Editing a minibinder against a bacterial Imm33-like domain-containing protein

The target, a bacterial Imm33-like domain-containing protein: MNGISSQQLEVCLRFDAEPLVSPSDMKVGISRNVQDGVVPINGLRHVPVGDTTGWYIWAGEEVSEDSDFFVPLHVAHLADWCPQVIDYLALPPGSRFLLAPGYEDIWFDAAIVHE

The starting binder, 67 residues long: LKLPPMSGAAFREFVRLLGEYVRAVREGASQEEVDQAKYRVARELRRNGASNQEAFKILRELLALFQ

The two are predicted to dock like this:
């Protein structure tokens, strides 16, 4: 389903953000270490281009510069890798999040969308 | 060690949050509590101009000084 869930809408409303769907057949960039129990879980959203939602998702306090750090993954499979991010996927381009047990930080980073 | 420029009020808040983080580590609080305290300091550093990665680097260096 390519709609915006009630949970996704609630997140957008809580942060006064205009929702943008992340269709299940489009892709995110995601690091494999999200499956290793590493915290925090981070995301940022660029403007969608082609078949990408613009999302990049990774775990830990650092992002690797290795070209293989992010791999493509369809949104339809994202819950298998990182279910805790699903409710944030309708946040608009420029949005960033940092998640850990009992902790949520969402903010807007204008540099992402002003290229 | 490079801290972002902070107003007097921002620096006082940073010191307060850093104290909470250092105390959580020293007292052996749960990992959840330690992480939450850490992320609050990192957020304060970001609000004052640090990147997210710079904030965590600063925190690692500061914690080493307090151990």
């Amino acid at each position: 389903m390519n709609g915006i869930s009630s949970q996704q809408l609630e997140v957008c409303l809580r942060f006064d953000a205009e929702p943008l769907v992340s269709p299940s057949d489009m892709k995110v960039g995601i690091s494999r270490n999200v499956q290793d129990g590493v915290v925090p879980i981070n995301g940022l959203r660029h403007v969608p281009v082609g078949d990408t939602t613009g999302w990049y998702i990774w775990a830990g306090e650092e992002v690797s510069e290795d070209s293989d750090f992010f791999v493509p993954l369809h949104v339809a499979h994202l819950a298998d890798w990182c279910p805790q991010v699903i409710d944030y996927l309708a946040l608009p381009p420029g949005s960033r999040f940092l998640l850990a047990p009992g902790y949520e930080d969402i903010w807007f980073d204008a540099a992402i969308v002003h290229e | 060690l490079k801290l972002p420029p902070m107003s007097g009020a921002a620096f006082r808040e940073f010191v307060r949050l850093l104290g909470e983080y250092v105390r959580a580590v020293r007292e052996g609080a749960s990992q959840e509590e330690v992480d939450q305290a850490k992320y609050r300091v990192a957020r304060e550093l970001r609000r004052n101009g640090a990147s997210n990665q710079e904030a965590f680097k600063i925190l690692r260096e500061l914690l080493a000084l307090f151990q």

The site combines target strands, which carry L98, A100, Y103, D105 and W107, with loops carrying P40, E61, E62, P101 and G102. It offers both nonpolar surface and acidic side chains. All structures and binding outcomes here are computed predictions, and none has been measured in an experiment.

On binder helix 2, Y39 lies against target P40, L98, A100 and Y103, with a backbone hydrogen bond to the last. Binder E32 touches target P101, while binder Q36 hydrogen-bonds to that proline's backbone and rests on target G102 and Y103. Binder K38 forms a salt bridge with target E61, and binder R43 leans on target D105. Binder R46 pairs with that same aspartate and touches target W107. On binder helix 3, F56 meets target E61 and L98, and R60 forms salt bridges with target E61 and E62.

Each mutant is made from, and compared with, the baseline, meaning the best binder so far.

1. The first mutant carries E32->M and R43->K on helix 2, and the predicted effect is negative. The binder adopts a different pose. Its residue 32 leaves target P101 for L20, and its residue 43 leaves target D105 to touch L13 and form a salt bridge with D16. Although lysine keeps arginine's charge, this pair of edits does not preserve the original placement.

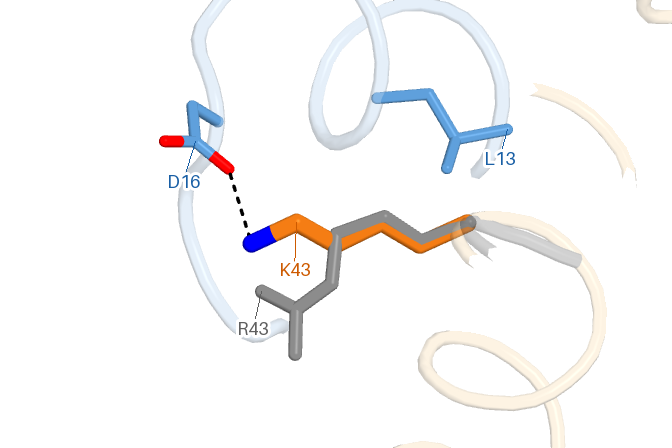
R43->K near target L13 and D16, with the old binder overlaid on the new pose, the old side chain gray, the new one orange and target residues blue. Dashes in these pictures mark polar contacts in a single prediction; the text follows the consensus of the predictions, so the two can differ.

2. R46->W on helix 2 and F56->N on helix 3 have a strongly negative predicted effect. The mutant cannot be placed reliably, so only the old contacts offer clues. Tryptophan cannot replace the salt bridge to target D105, and a small, polar asparagine probably covers target L98 poorly. Either edit could be responsible.

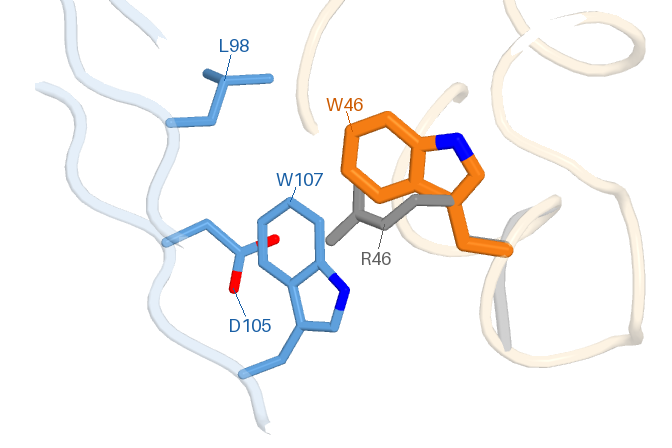
R46->W overlaid on the baseline pose, with target L98, D105 and W107.

3. With K38->Y and R43->I, both on helix 2, the predicted effect is strongly negative. No dependable binding arrangement emerges. The edits remove positive charges beside target E61 and D105, which suggests that neutral replacements suit these acidic spots poorly.

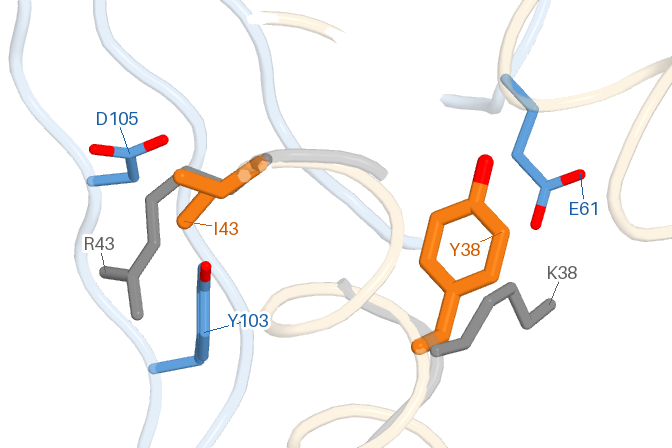
R43->I and K38->Y on the baseline pose, with target E61, Y103 and D105.

4. Y39->L on helix 2 comes with F56->Y on helix 3, for a negative predicted effect. Leucine keeps target P40 and Y103, including the backbone hydrogen bond, but no longer reaches L98 or A100. The new tyrosine keeps target E61 and also loses L98. Elsewhere, binder D35 gains contact with target V39, and binder Q36 comes away from target Y103. Poorer coverage of the nonpolar strand surface is a plausible cost.

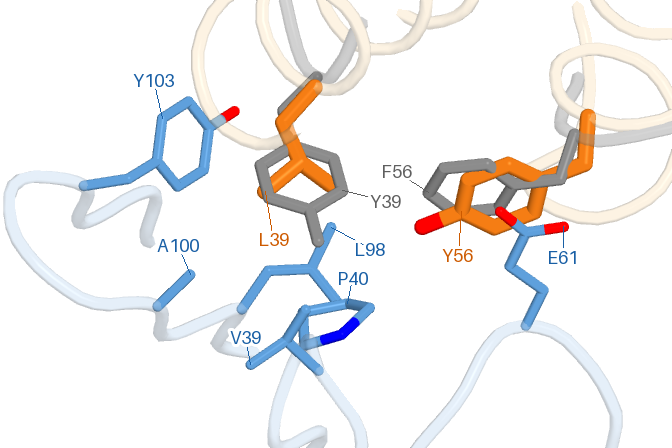
Y39->L and F56->Y among target V39, P40, E61, L98, A100 and Y103.

5. The predicted effect of Q53->K with F56->Y, both on helix 3, is negative. Binder Q53 only grazes target E61, E62 and V63, and lysine finds no lasting partner despite the nearby acids. Binder Y56 again misses target L98, hinting that the added hydroxyl shifts the ring. Binder R60 also loses its salt bridge to target E61, and binder Q36 its contact with target G102.

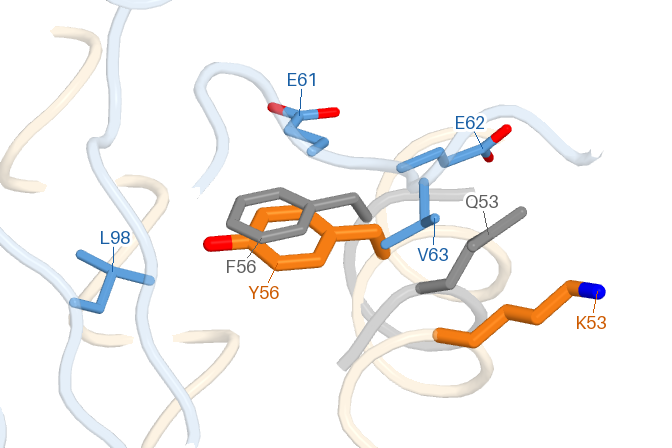
F56->Y and Q53->K beside target E61, E62, V63 and L98.

6. Next come Y39->F and E44->Q on helix 2, whose predicted effect is strongly negative. The binder's position becomes uncertain. Binder E44 has no regular target contact, whereas Y39 is central to the interface, so suspicion falls on the missing tyrosine hydroxyl. The paired edits leave that unproven.

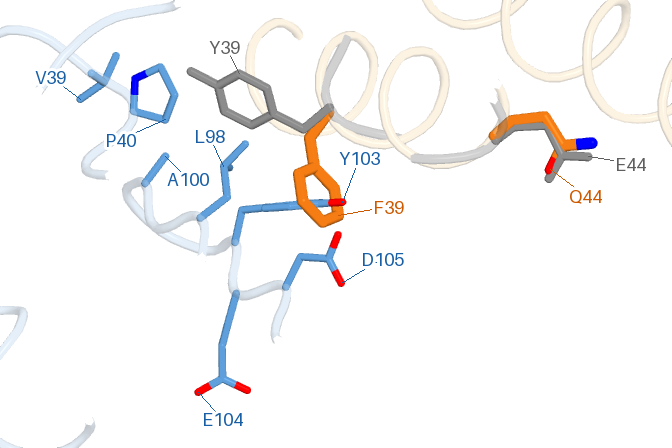
Y39->F and E44->Q on the baseline pose, with target residues including P40, L98, A100 and Y103.

7. Combining Q53->F and F56->S on helix 3 gives a large negative predicted effect. The modelled complex is too uncertain for its contacts to be read. Serine is probably too small to span target E61 and L98, and a ring at the binder's peripheral position 53 does not appear to compensate.

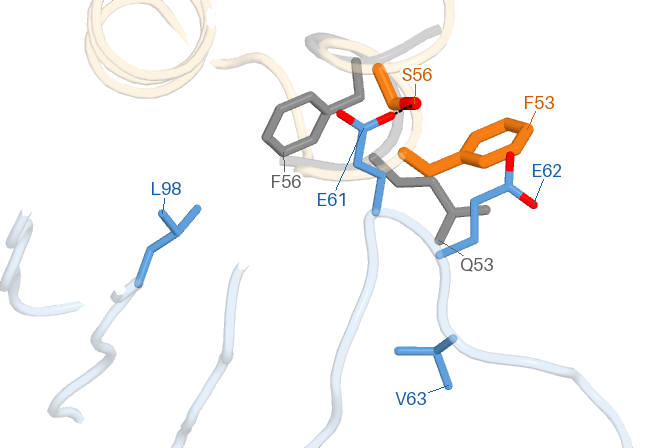
F56->S and Q53->F with target E61, E62, V63 and L98.

8. For Y39->A on helix 2 and F56->W on helix 3, the predicted effect is sharply negative. The binder finds no convincing placement. Alanine removes the ring that covers target P40, L98, A100 and Y103, while tryptophan may be too bulky for phenylalanine's place.

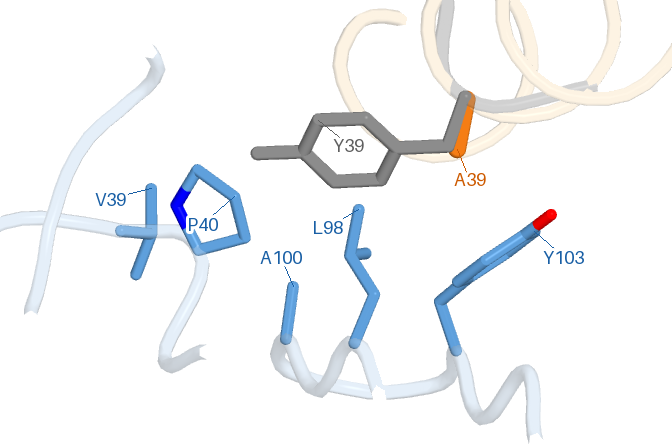
Y39->A overlaid on the baseline pose, with target V39, P40, L98, A100 and Y103.

9. This mutant joins R43->G on helix 2 to R60->F on helix 3, with a strongly negative predicted effect. Its docking is unreliable. Glycine has no side chain to rest on target D105 and tends to destabilize helices, and phenylalanine cannot form salt bridges with target E61 and E62. Any of these could contribute.

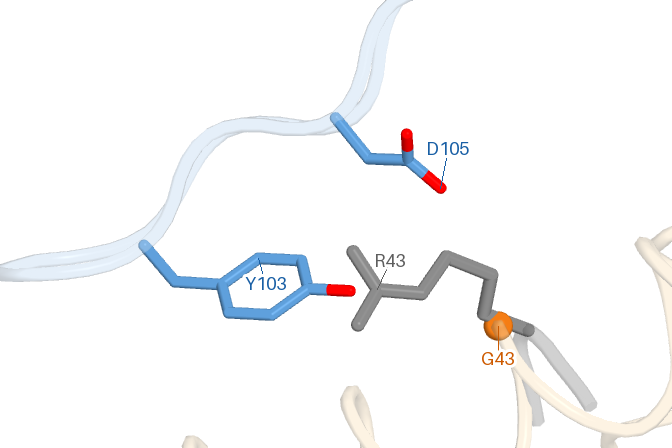
R43->G near target Y103 and D105.

10. N52->Q and L65->I, both on helix 3, have a positive predicted effect. Binder N52 only skims target N42, R96, L98 and W107. Glutamine, one methylene longer, hydrogen-bonds to target N42 and R96 and settles against W107. Binder residue 65 makes no consistent target contact before or after, so the added reach is the likelier explanation, though it is not tested alone. Both edits enter the baseline.

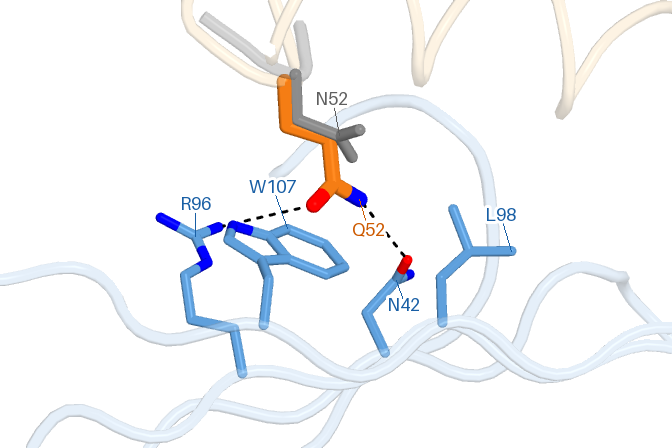
N52->Q with target N42, R96, L98 and W107.

11. When R43->Y on helix 2 accompanies F56->K on helix 3, the predicted effect is strongly negative. No trustworthy pose results. A positive charge disappears from beside target D105, and another replaces the ring next to target L98. Lysine could in principle pair with target E61, but this spot seems to need nonpolar bulk.

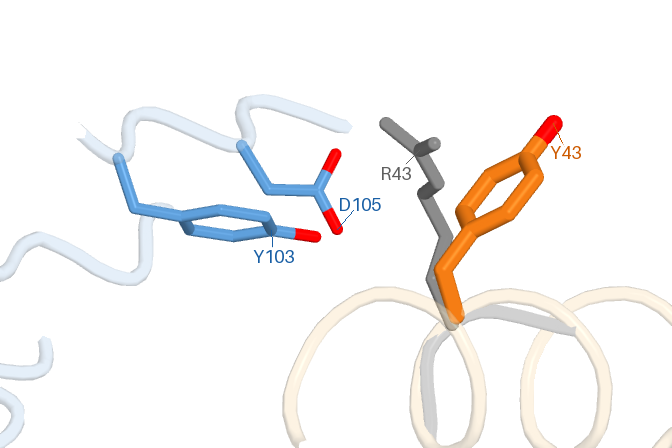
R43->Y on the baseline pose, beside target Y103 and D105.

12. Q53->K and F56->I on helix 3 produce a large negative predicted effect. Binder residue 53 has no stable partner in either form. Isoleucine keeps target E61 but loses L98, suggesting that shape matters as well as hydrophobicity. Binder Y39 gains a hydrogen bond to target E61, while binder Q52 loses its bonds to target N42 and R96.

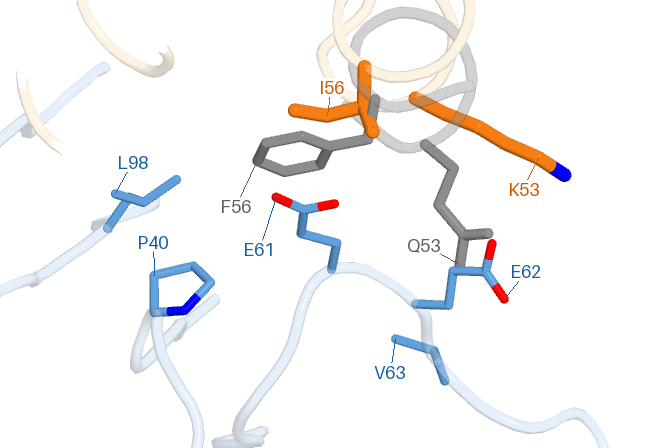
F56->I and Q53->K among target P40, E61, E62, V63 and L98.

13. The edits are V41->A on helix 2 and S51->P in the loop before helix 3, and the predicted effect is positive. Neither position holds a target contact, before or after. Binder Q53 now rests on target E62, while binder Q52 gives up its hydrogen bonds to target N42 and R96, so those bonds appear dispensable. The contacts do not explain the gain, although proline may stiffen the loop. Both edits are carried forward.

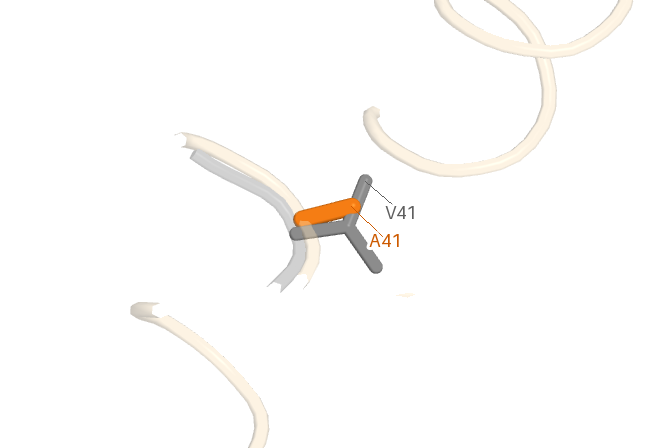
V41->A, with no target residue near enough to be drawn.

14. A42->L together with E44->Q, on helix 2, yields a positive predicted effect. Leucine just brushes target L98, which alanine does not, and binder residue 44 still lacks a regular partner. Binder Q36 adds a hydrogen bond to the backbone of target G102, binder Q52 recovers its bond to target N42, and binder F56 meets target P40. The larger leucine may adjust how the helices sit. Both edits join the baseline, and the tolerance of E44->Q here points further toward Y39->F as the problem in mutant 6.

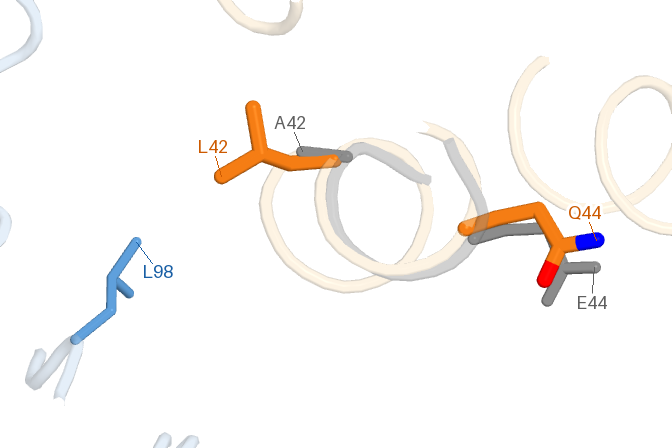
A42->L and E44->Q with target L98.

15. For K38->R on helix 2 and R60->I on helix 3, the predicted effect is negative. Binder R38 maintains the salt bridge to target E61. Binder I60, however, gives up the bridges to target E61 and E62 and scarcely reaches E61. Losing that charge pairing is the more likely cause.

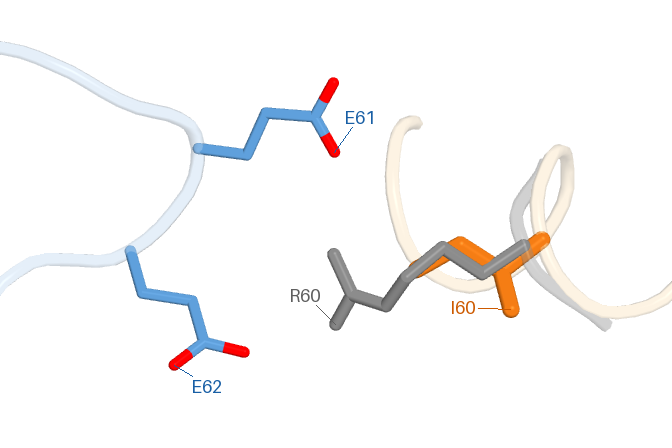
R60->I beside target E61 and E62.

16. D35->A and R40->L on helix 2 have a strongly negative predicted effect. Alanine drops a faint contact with target V39, while leucine turns a marginal contact with target Y103 into close packing. Meanwhile binder Q36 loses its hydrogen bond to the backbone of target P101 and its packing against G102 and Y103. The new contact may come at the expense of a more valuable neighbour.

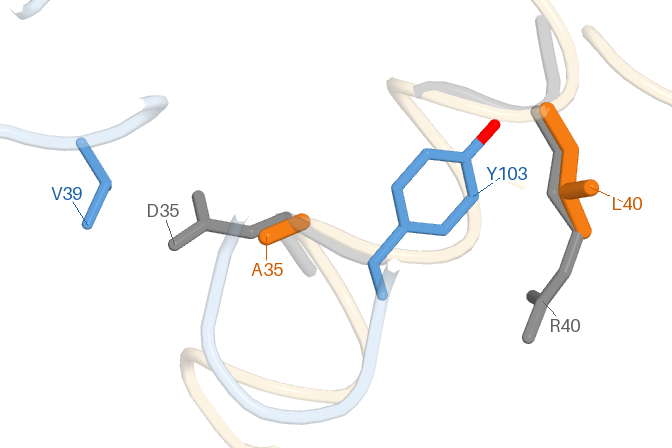
R40->L and D35->A near target V39 and Y103.

The best design is mutant 14, which carries V41->A, A42->L, E44->Q, S51->P, N52->Q and L65->I. Relative to the start, their combined predicted effect is strongly positive, and the interface is modelled with confidence.

Its sequence: LKLPPMSGAAFREFVRLLGEYVRAVREGASQEEVDQAKYRALRQLRRNGAPQQEAFKILRELLAIFQ

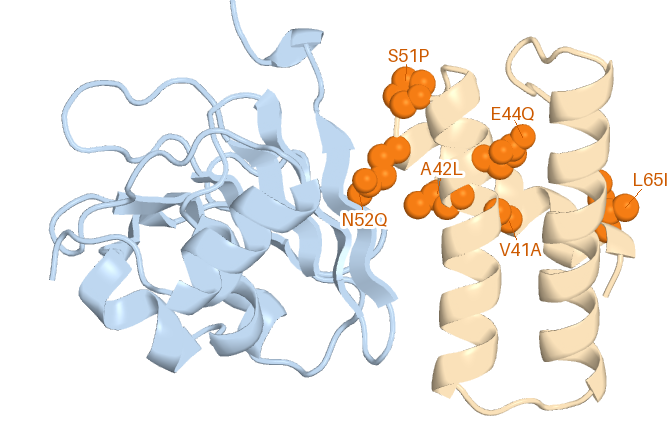
The whole final complex, with the target pale blue, the binder pale orange and side chains that differ from the start as orange spheres.

Against this target, the predictions favor an aromatic centre flanked by positive charges. The centre is binder Y39, over target P40, L98, A100 and Y103, together with binder F56, which ends up against target P40 and E61. Every mutant altering either ring has a negative predicted effect, even with similar residues, although each includes a second edit. Around them, the favored side chains are basic at binder positions 38 and 60, facing the target's E61 and E62 loop, and arginine at binder 43 and 46, facing target D105.

At the edges, the predictions favor glutamine at binder 36, bonding to the backbone of target P101 and G102, and probably at binder 52, within reach of target N42. They disfavor stripping the basic residues, reshaping the two rings, or adding nonpolar contact that displaces binder Q36. All the predicted gains come from paired edits at positions that start with little or no target contact, leaving the main interface residues in place.